# Design review: an antibody Fv against a Lactobacillaceae PRD domain-containing protein

A tyrosine projects from one of the target's helices into the seam between the antibody's heavy chain (HC) and light chain (LC). Its ring offers a broad nonpolar surface, and its hydroxyl and backbone offer hydrogen bonds. The target is a PRD domain-containing protein from Lactobacillaceae, and the sequence used may be a single domain of it. All structures and binding outcomes here come from computation, not measurement.

Target sequence: MVGKLPINSKYRSAIKKLTSIVTYQLAIDIDRESLDYNRFVTHLKFFWQYMMYNNEKQSIGDLSNDMLAIIKGKKVAAYECALKIKTFIHQTYNYDLSNEDLLYMTIHIARITENTGRQHDEV

Starting Fv: VH: EVQLVESGGGLVRPGRSLRLSCTVSGFTSRKGRMSWVRQAPGKGLEWISFISNIRGDVTKEYAASVKGRFTISRDDSKNIAYLQMNSLKTEDTAVYYCTRTPYDPDDDGQPRYFRVWGQGTTVTVSS VL: DIQMTQSPSSLSASVGDRVTITCRTSQDIDDELAWYQQKPGKAPKLLIFDAIILQTGVPSRFSGSGSGTVFTLTISSLQPEDFAAYYCQQGYSNTYTFGQGTRLEIK

Computed backbone of the complex, before any changes:
Amino acid sequence: MVGKLPINSKYRSAIKKLTSIVTYQLAIDIDRESLDYNRFVTHLKFFWQYMMYNNEKQSIGDLSNDMLAIIKGKKVAAYECALKIKTFIHQTYNYDLSNEDLLYMTIHIARITENTGRQHDEV
Amino acid sequence: EVQLVESGGGLVRPGRSLRLSCTVSGFTSRKGRMSWVRQAPGKGLEWISFISNIRGDVTKEYAASVKGRFTISRDDSKNIAYLQMNSLKTEDTAVYYCTRTPYDPDDDGQPRYFRVWGQGTTVTVSS
Amino acid sequence: DIQMTQSPSSLSASVGDRVTITCRTSQDIDDELAWYQQKPGKAPKLLIFDAIILQTGVPSRFSGSGSGTVFTLTISSLQPEDFAAYYCQQGYSNTYTFGQGTRLEIK
Repeated sequence: MVGKLPINSKYRSAIKKLTSIVTYQLAIDIDRESLDYNRFVTHLKFFWQYMMYNNEKQSIGDLSNDMLAIIKGKKVAAYECALKIKTFIHQTYNYDLSNEDLLYMTIHIARITENTGRQHDEV
Repeated sequence: EVQLVESGGGLVRPGRSLRLSCTVSGFTSRKGRMSWVRQAPGKGLEWISFISNIRGDVTKEYAASVKGRFTISRDDSKNIAYLQMNSLKTEDTAVYYCTRTPYDPDDDGQPRYFRVWGQGTTVTVSS
Repeated sequence: DIQMTQSPSSLSASVGDRVTITCRTSQDIDDELAWYQQKPGKAPKLLIFDAIILQTGVPSRFSGSGSGTVFTLTISSLQPEDFAAYYCQQGYSNTYTFGQGTRLEIK
């Protein structure tokens, strides 16, 4: 296993890069106390484990393709951001996000974006 | 969407002071990082300063060329960043850009890159 | 401070050409490098961050590569709107520095 960093160090760096893709692409401030942000980070943690250890995930199959087609039309900015994450992960870890992965990434990013616009922390 | 507008530039004599303002619109968040970058006529870009606020801790950094003469600050209630420029020199002549970097709680509070830019305000220091 | 050296300083090219601009750093900065485009009289625009990630709205003909001390910006097929100045910038140290710039002109 040549070039593998300690899991804790590589994991923190990967999470930071993924969240910075979201903040830079969308020009948003992340609310660390937001439930949607914490759900996104939790999703990224489980996704990281599946990617690094080649774990199988339960799939919803062709339904994810239909749902992705709908959500990408409604949440264009979030979908385009998820595509940047897909490109980054492919270039860095040689892993191709599935349409199901894209679907869940898009949903999480969209929820963060919508809650940031509500200004819960800065009355 | 997010817009930055600089003001306060002008013609001043060496040794004098000037304060630049940067008004942020399209956001109400106080957590983004604010920076100043300048460009002398016909020259490249030079980072000057940033200010960030992480959990109540305010961090400021300055380029060596301006340290001790310039002070960055922000008024979060007005969404304004300031650059106080004292003891101005002719080599401070430049267009001054305000920039903003989104806040991410997983970083160390440093801006790293400059995501949003204002149109710039011109400062001319001349006798 | 981390010194950033761009090459070439100036480049003439035609629409449709492939162009490569190089940025060399005085020390290892991992992948913490950005590229900016600046047109005359305008503010810079972030093109690429973390060496390889294209910012929203940047055409796919732009790409970044490199790590450590050598980085490249590539434009695969120049368009008329790509004639501008280009700057690299390290985000590794909290005393940020830019390259001296590369002016890309119409041949």

Numbering runs sequentially along each chain and follows no antibody scheme. The tyrosine is target Y24, surrounded at the start by HC T101, Y113 and R115 and LC L46 and F49. CDR-H3 continues along the helix to the target loop at A27 to R32, while CDR-L2 meets target I21, Q25 and a second helix carrying K84 and F88.

## HC T101M and LC I53W

The candidate with HC T101M and LC I53W scores far below the starting design, which is the first running best. HC T101 originally rests against target Y24, and LC I53 against target I21 and F88. Both substitutions replace a compact, branched side chain with a larger one, so crowding is plausible. The candidate has no reliable modelled placement, however, and neither substitution can be singled out.

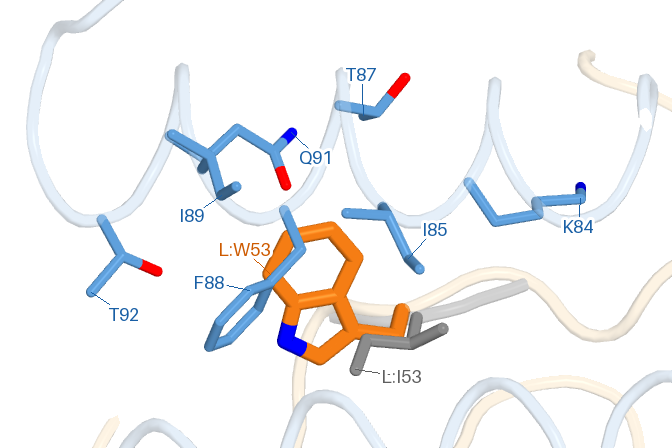
LC I53W is overlaid on the earlier pose near target F88 and Q91, with the old side chain in gray, the new in orange and target residues in blue. Each close-up shows one of several predicted models, with close polar atoms joined by dashes; only those that persist from model to model count as bonds in the text.

## HC P102V/R112K

HC P102V/R112K scores far below the running best. In the starting design, HC P102 lies against target T23 and A27, and HC R112 sits near the like charge of target K16. Lysine keeps that positive charge, while valine removes proline's constraint on the CDR-H3 backbone. A change in loop shape may be responsible, but the predicted complex is too uncertain to show it.

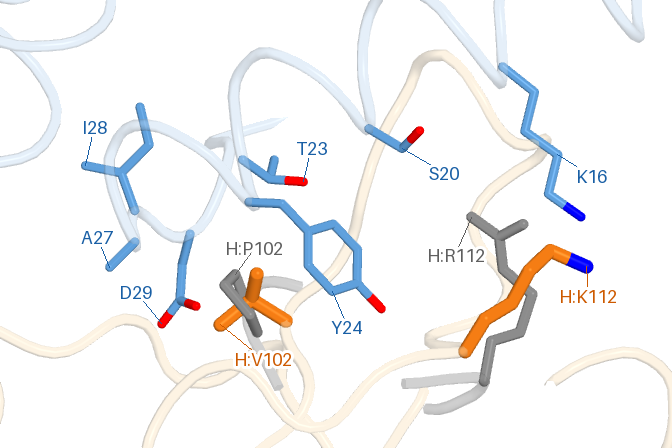
HC P102V/R112K is superimposed on the earlier pose beside target K16, T23 and A27.

## HC P102S

On its own, HC P102S scores far below the running best. Serine puts a flexible, polar residue where the proline ring meets target T23 and A27, and no dependable binding arrangement emerges. This time the loss belongs to HC position 102 alone. Proline probably contributes nonpolar contact, a preset loop shape, or both.

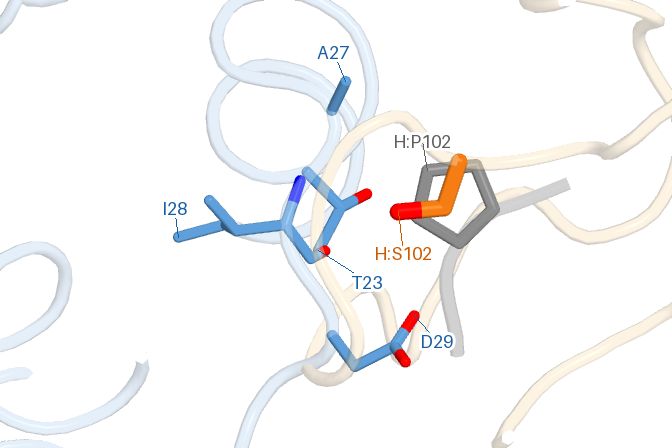
HC P102S is laid over the earlier pose next to target T23 and A27.

## HC S29R and LC I53L

Pairing HC S29R with LC I53L gives a candidate that scores far below the running best. The small HC S29 in CDR-H1 touches target D29 and hydrogen bonds to it. Arginine could complement that acid but may be too long for the space, and leucine shifts the branch point of the LC side chain facing target I21 and F88. Either could disturb the fit, and the new contacts cannot be assigned with confidence.

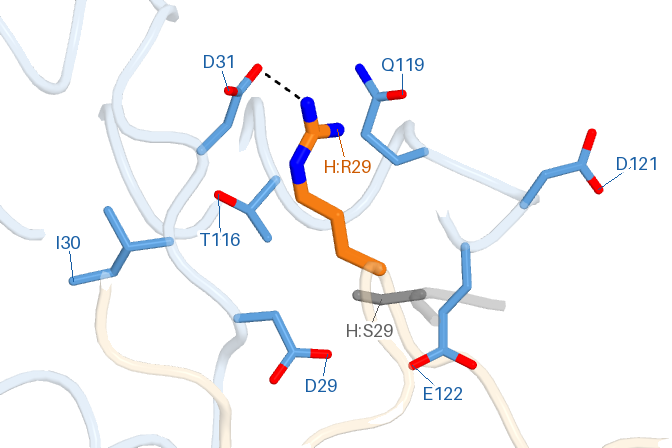
HC S29R is shown with target D29, D31, D121 and E122.

## HC T101N/Y103F

HC T101N/Y103F scores below the running best. HC Y103 lies against target D29 and makes backbone hydrogen bonds with target D29 and I30, all of which phenylalanine could in principle keep. Asparagine at HC 101 gives up threonine's methyl group beside target Y24. The candidate's placement is uncertain, so the contacts do not reveal which change matters.

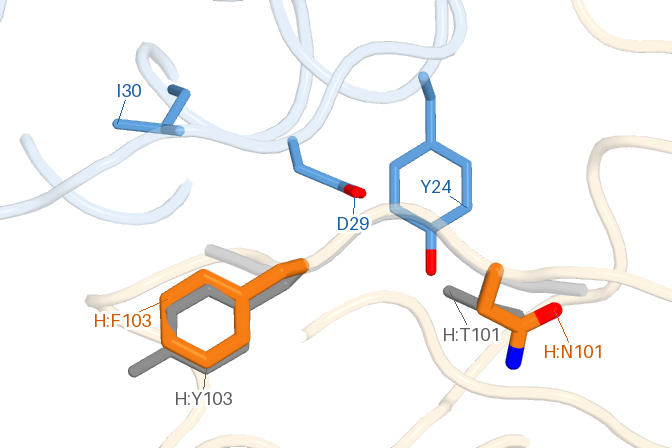
HC T101N/Y103F appears alongside target Y24, D29 and I30.

## HC R115M and LC Q55L

With HC R115M and LC Q55L, the candidate scores above the running best, and both substitutions carry forward. Before the change, HC R115 hydrogen bonds to the backbone of target Y24 and Q25, and LC Q55 to that of target Y24. Those bonds disappear, as does the salt bridge from LC D50 to target K17.

In return, HC M115 keeps contact with target Y24 and reaches A27, while LC L55 settles against target Y24. More nonpolar surface around the tyrosine may outweigh the lost polar contacts, although the gain can only be assigned to the pair.

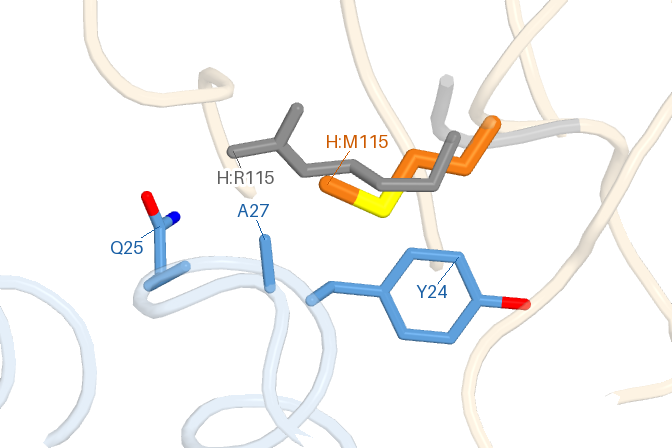
HC R115M is drawn beside target Y24, Q25 and A27.

## HC P102A

HC P102A scores far below the new running best. Alanine replaces the ring facing target T23 and A27 with a methyl group, and the Fv no longer takes up a convincing position. Since nonpolar alanine fares poorly just as serine does, polarity alone is an unlikely explanation. The ring's shape or its restraint on the backbone fits the results better.

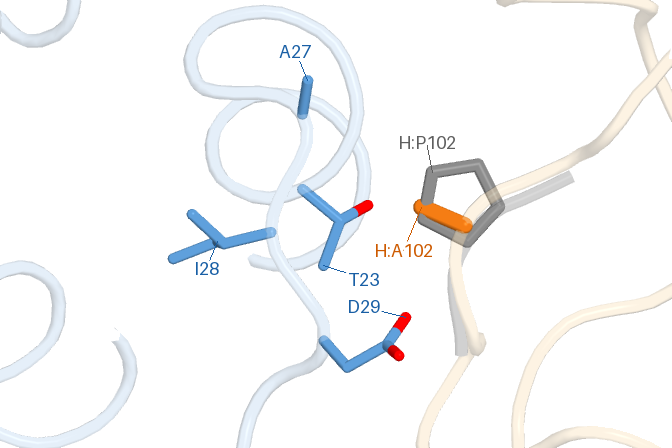
HC P102A is shown near target T23, A27, I28 and D29.

## HC D104N

The single substitution HC D104N scores far above the running best and is kept. The aspartate hydrogen bonds to target T19 and the backbone of S20, and lies against target T19 and T23. Asparagine retains that packing and bonds to both T19 and S20, while nearby HC D106 gains a hydrogen bond to target T19.

An amide can donate as well as accept hydrogen bonds, which suits a helix face lined with hydroxyl groups. It probably also costs less to bury than a carboxylate, and it may ease repulsion within this acidic stretch of CDR-H3.

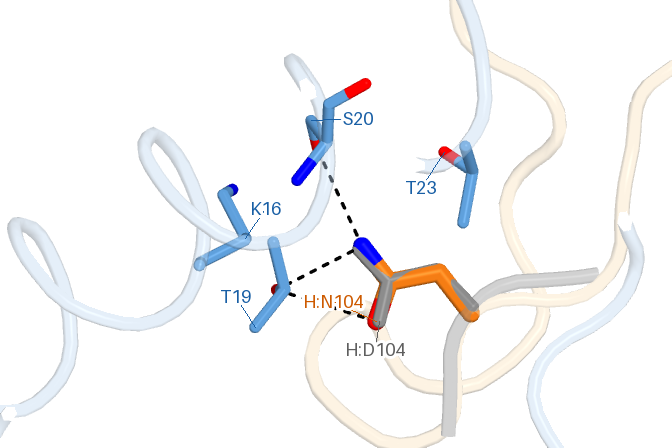
HC D104N is pictured with target K16, T19, S20 and T23.

## HC M115R and LC I53V

Together, HC M115R and LC I53V score above the running best, and both are adopted. The restored HC arginine again hydrogen bonds to the backbone of target Y24 and Q25, while keeping methionine's contacts with Y24 and A27. The shorter LC V53 still meets target I21 but no longer reaches F88. Elsewhere, HC D106 gains packing against target Y37, and LC L46 loses its contact with target Y24.

The recovered bonds are a plausible source of the gain, though valine's share is unknown. The result also suggests that the earlier improvement may owe more to LC L55 than to HC M115.

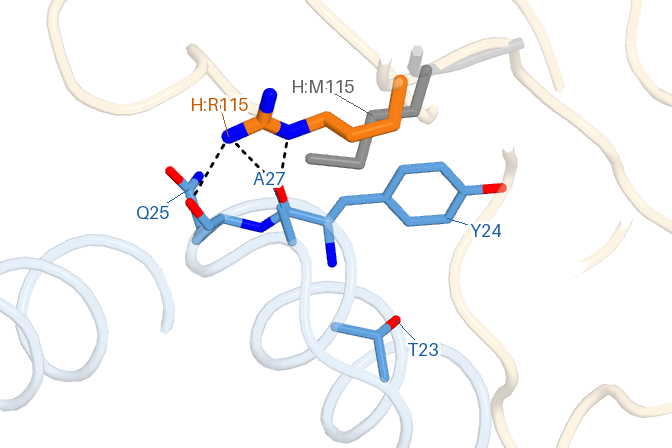
HC M115R is displayed with target T23, Y24, Q25 and A27.

## HC K31Y/N104D

HC K31Y/N104D scores below the running best. HC K31 only grazes target E122, and tyrosine there finds no lasting contact. HC D104 hydrogen bonds to target T19, Y37 and the backbone of S20, but HC D106 loses its hold on target T19 and HC D107 leaves target K16. Renewed contacts with target Y24 from HC P111 and LC L46 apparently do not compensate. This agrees with a preference for asparagine at HC 104, although HC K31Y may contribute.

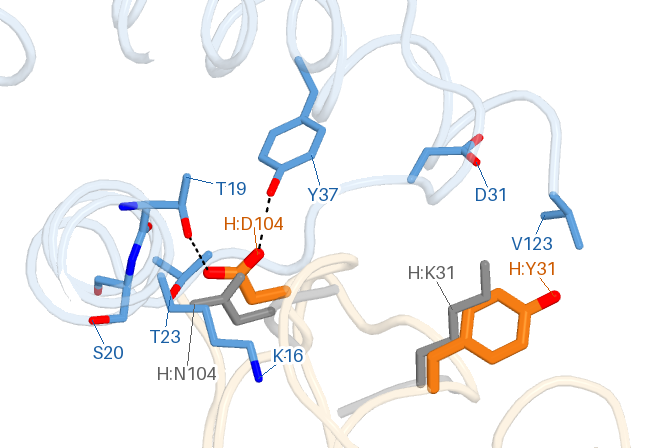
HC K31Y/N104D is shown with target T19, S20, D31, Y37 and V123.

## HC R115K and LC V53T

The candidate carrying HC R115K and LC V53T scores far below the running best. Lysine preserves the charge but lacks the broad guanidinium group that can bond to the backbone of both target Y24 and Q25. Threonine preserves valine's shape but brings a hydroxyl toward nonpolar target I21. Either mismatch could matter, and there is no trustworthy modelled complex to separate them.

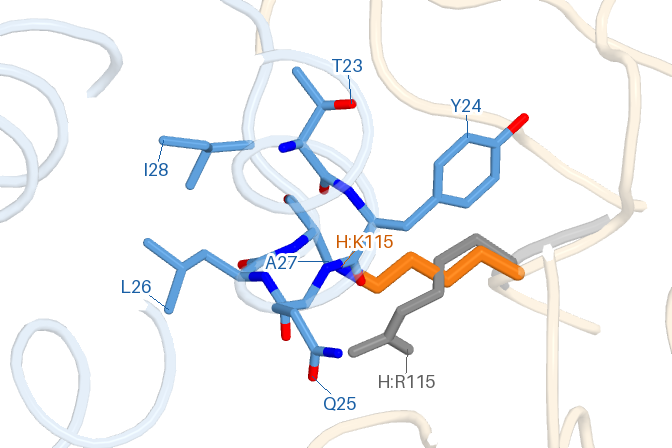
HC R115K is overlaid on the earlier pose beside target Y24, Q25 and A27.

## LC L54E/L55Y

LC L54E/L55Y scores far below the running best. LC E54 keeps the backbone hydrogen bonds to target Q25 and K84 and adds a salt bridge with K84. LC Y55, however, only brushes target Y24 and Q25, where leucine sits snugly. HC P102 also loses contact with target A27, and HC D106 its packing against target T19 and Y37.

Polar contacts appear from HC P111 to target Y24, HC R112 to target S20, and LC D30 to target K17. The likely lesson is that added polar contacts do not repay looser packing at the centre of this site.

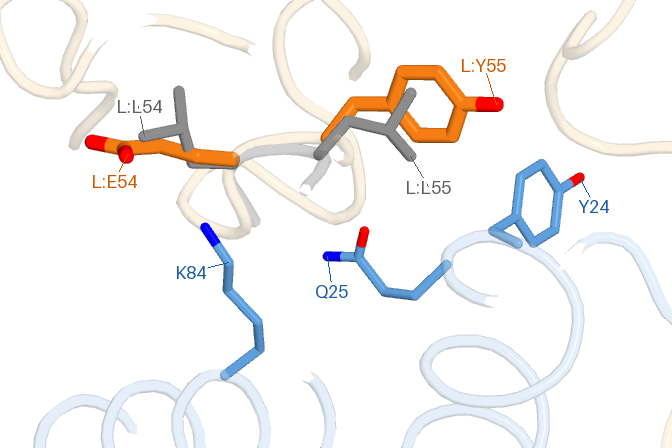
LC L54E/L55Y appears with target Y24, Q25 and K84.

## HC D106N

HC D106N scores about level with the running best and is not carried forward. Asparagine keeps the hydrogen bonds to target T19 and Y37 and the contact with target K16, though it no longer packs closely against the first two. The negative charge seems dispensable here, and the benefit of an amide at HC 104 does not extend to this nearby acid.

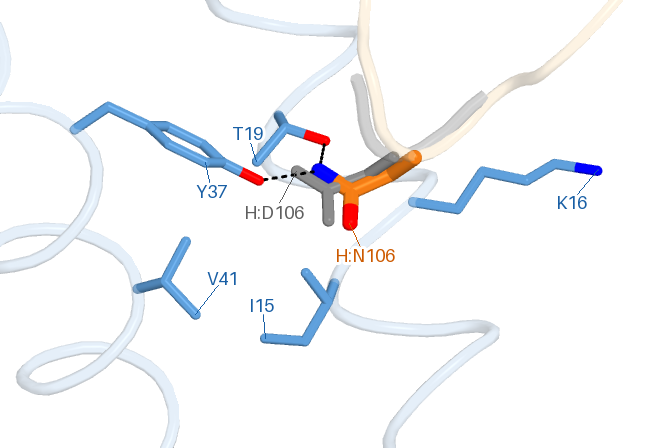
HC D106N is drawn among target K16, T19 and Y37.

## HC Y113E and LC L55K

Combined, HC Y113E and LC L55K score far below the running best. Both original residues lie against target Y24, and HC Y113 also bonds to it through its own backbone. The candidate is modelled in a different pose, with only glancing contacts from HC E113 to target R32 and from LC K55 to target D29. Placing charges in the tyrosine's largely nonpolar surroundings probably makes the original arrangement unfavorable.

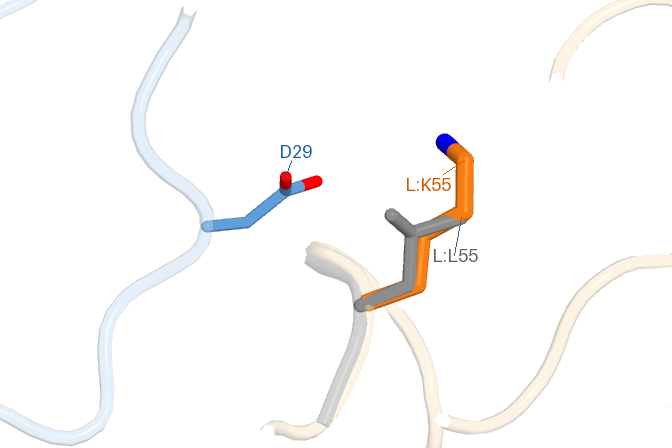
LC L55K is shown near target D29, with the old binder superimposed on the new pose.

## HC F27Y and LC T56H

The candidate with HC F27Y and LC T56H scores roughly even with the running best, which stays unchanged. HC F27 rests on target G117 and R118, whereas tyrosine lies against target D29 and bonds to its backbone. Meanwhile, HC S29 loses its backbone bond to target D29. LC H56 keeps its backbone bond to target Q25 but trades the side-chain bond for one to target E80. These exchanges may simply cancel.

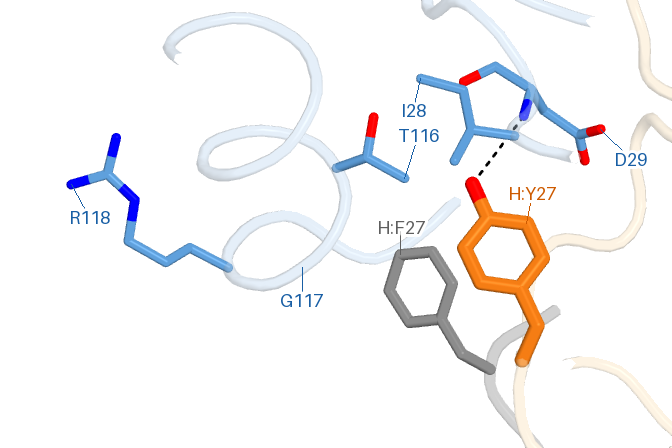
HC F27Y is pictured with target D29, G117 and R118.

## HC D104N with LC I53V/Q55L

The best design overall carries HC D104N and LC I53V/Q55L, with HC 115 back at its original arginine. It scores far above the start, and its interface is predicted with confidence.

Final Fv: VH: EVQLVESGGGLVRPGRSLRLSCTVSGFTSRKGRMSWVRQAPGKGLEWISFISNIRGDVTKEYAASVKGRFTISRDDSKNIAYLQMNSLKTEDTAVYYCTRTPYNPDDDGQPRYFRVWGQGTTVTVSS VL: DIQMTQSPSSLSASVGDRVTITCRTSQDIDDELAWYQQKPGKAPKLLIFDAIVLLTGVPSRFSGSGSGTVFTLTISSLQPEDFAAYYCQQGYSNTYTFGQGTRLEIK

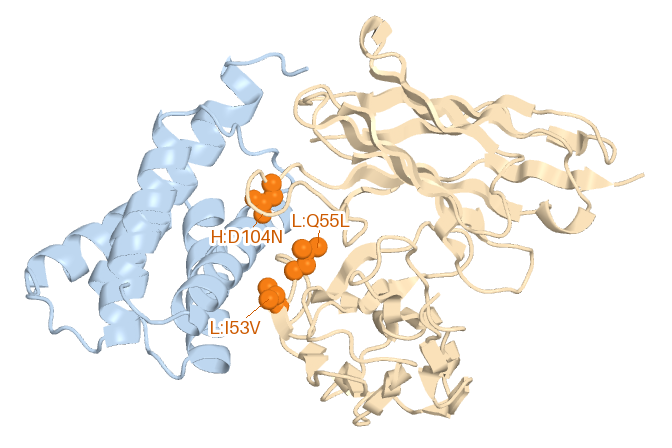
The whole final complex shows the target in pale blue and the binder in pale orange, with side chains that differ from the start as orange spheres.

## What this target wants from a binder

The predictions favor a close, largely nonpolar enclosure for target Y24, built from HC T101 and Y113 and LC F49 and L55. HC R115 completes it and bonds to the target backbone, although methionine is also accommodated. Beside it, they favor a compact hydrophobic residue, valine or isoleucine, at LC 53 against target I21.

The clearest evidence comes from single substitutions in CDR-H3, which favor proline at HC 102 against target T23 and A27, and asparagine at HC 104 against target T19 and S20. HC 106 accepts either aspartate or asparagine for bonding to target T19 and Y37. Around this core, the best design holds target D29 with HC S29, R100 and Y103, and meets target K16 and K17 with LC acids.

The predictions argue against replacing HC P102. Less directly, because the evidence comes from paired substitutions, they disfavor bulky aromatics at LC 53 and 55, new charges at HC 113 and LC 55, lysine at HC 115, arginine at HC 29, and extra salt bridges gained at the expense of packing around target Y24.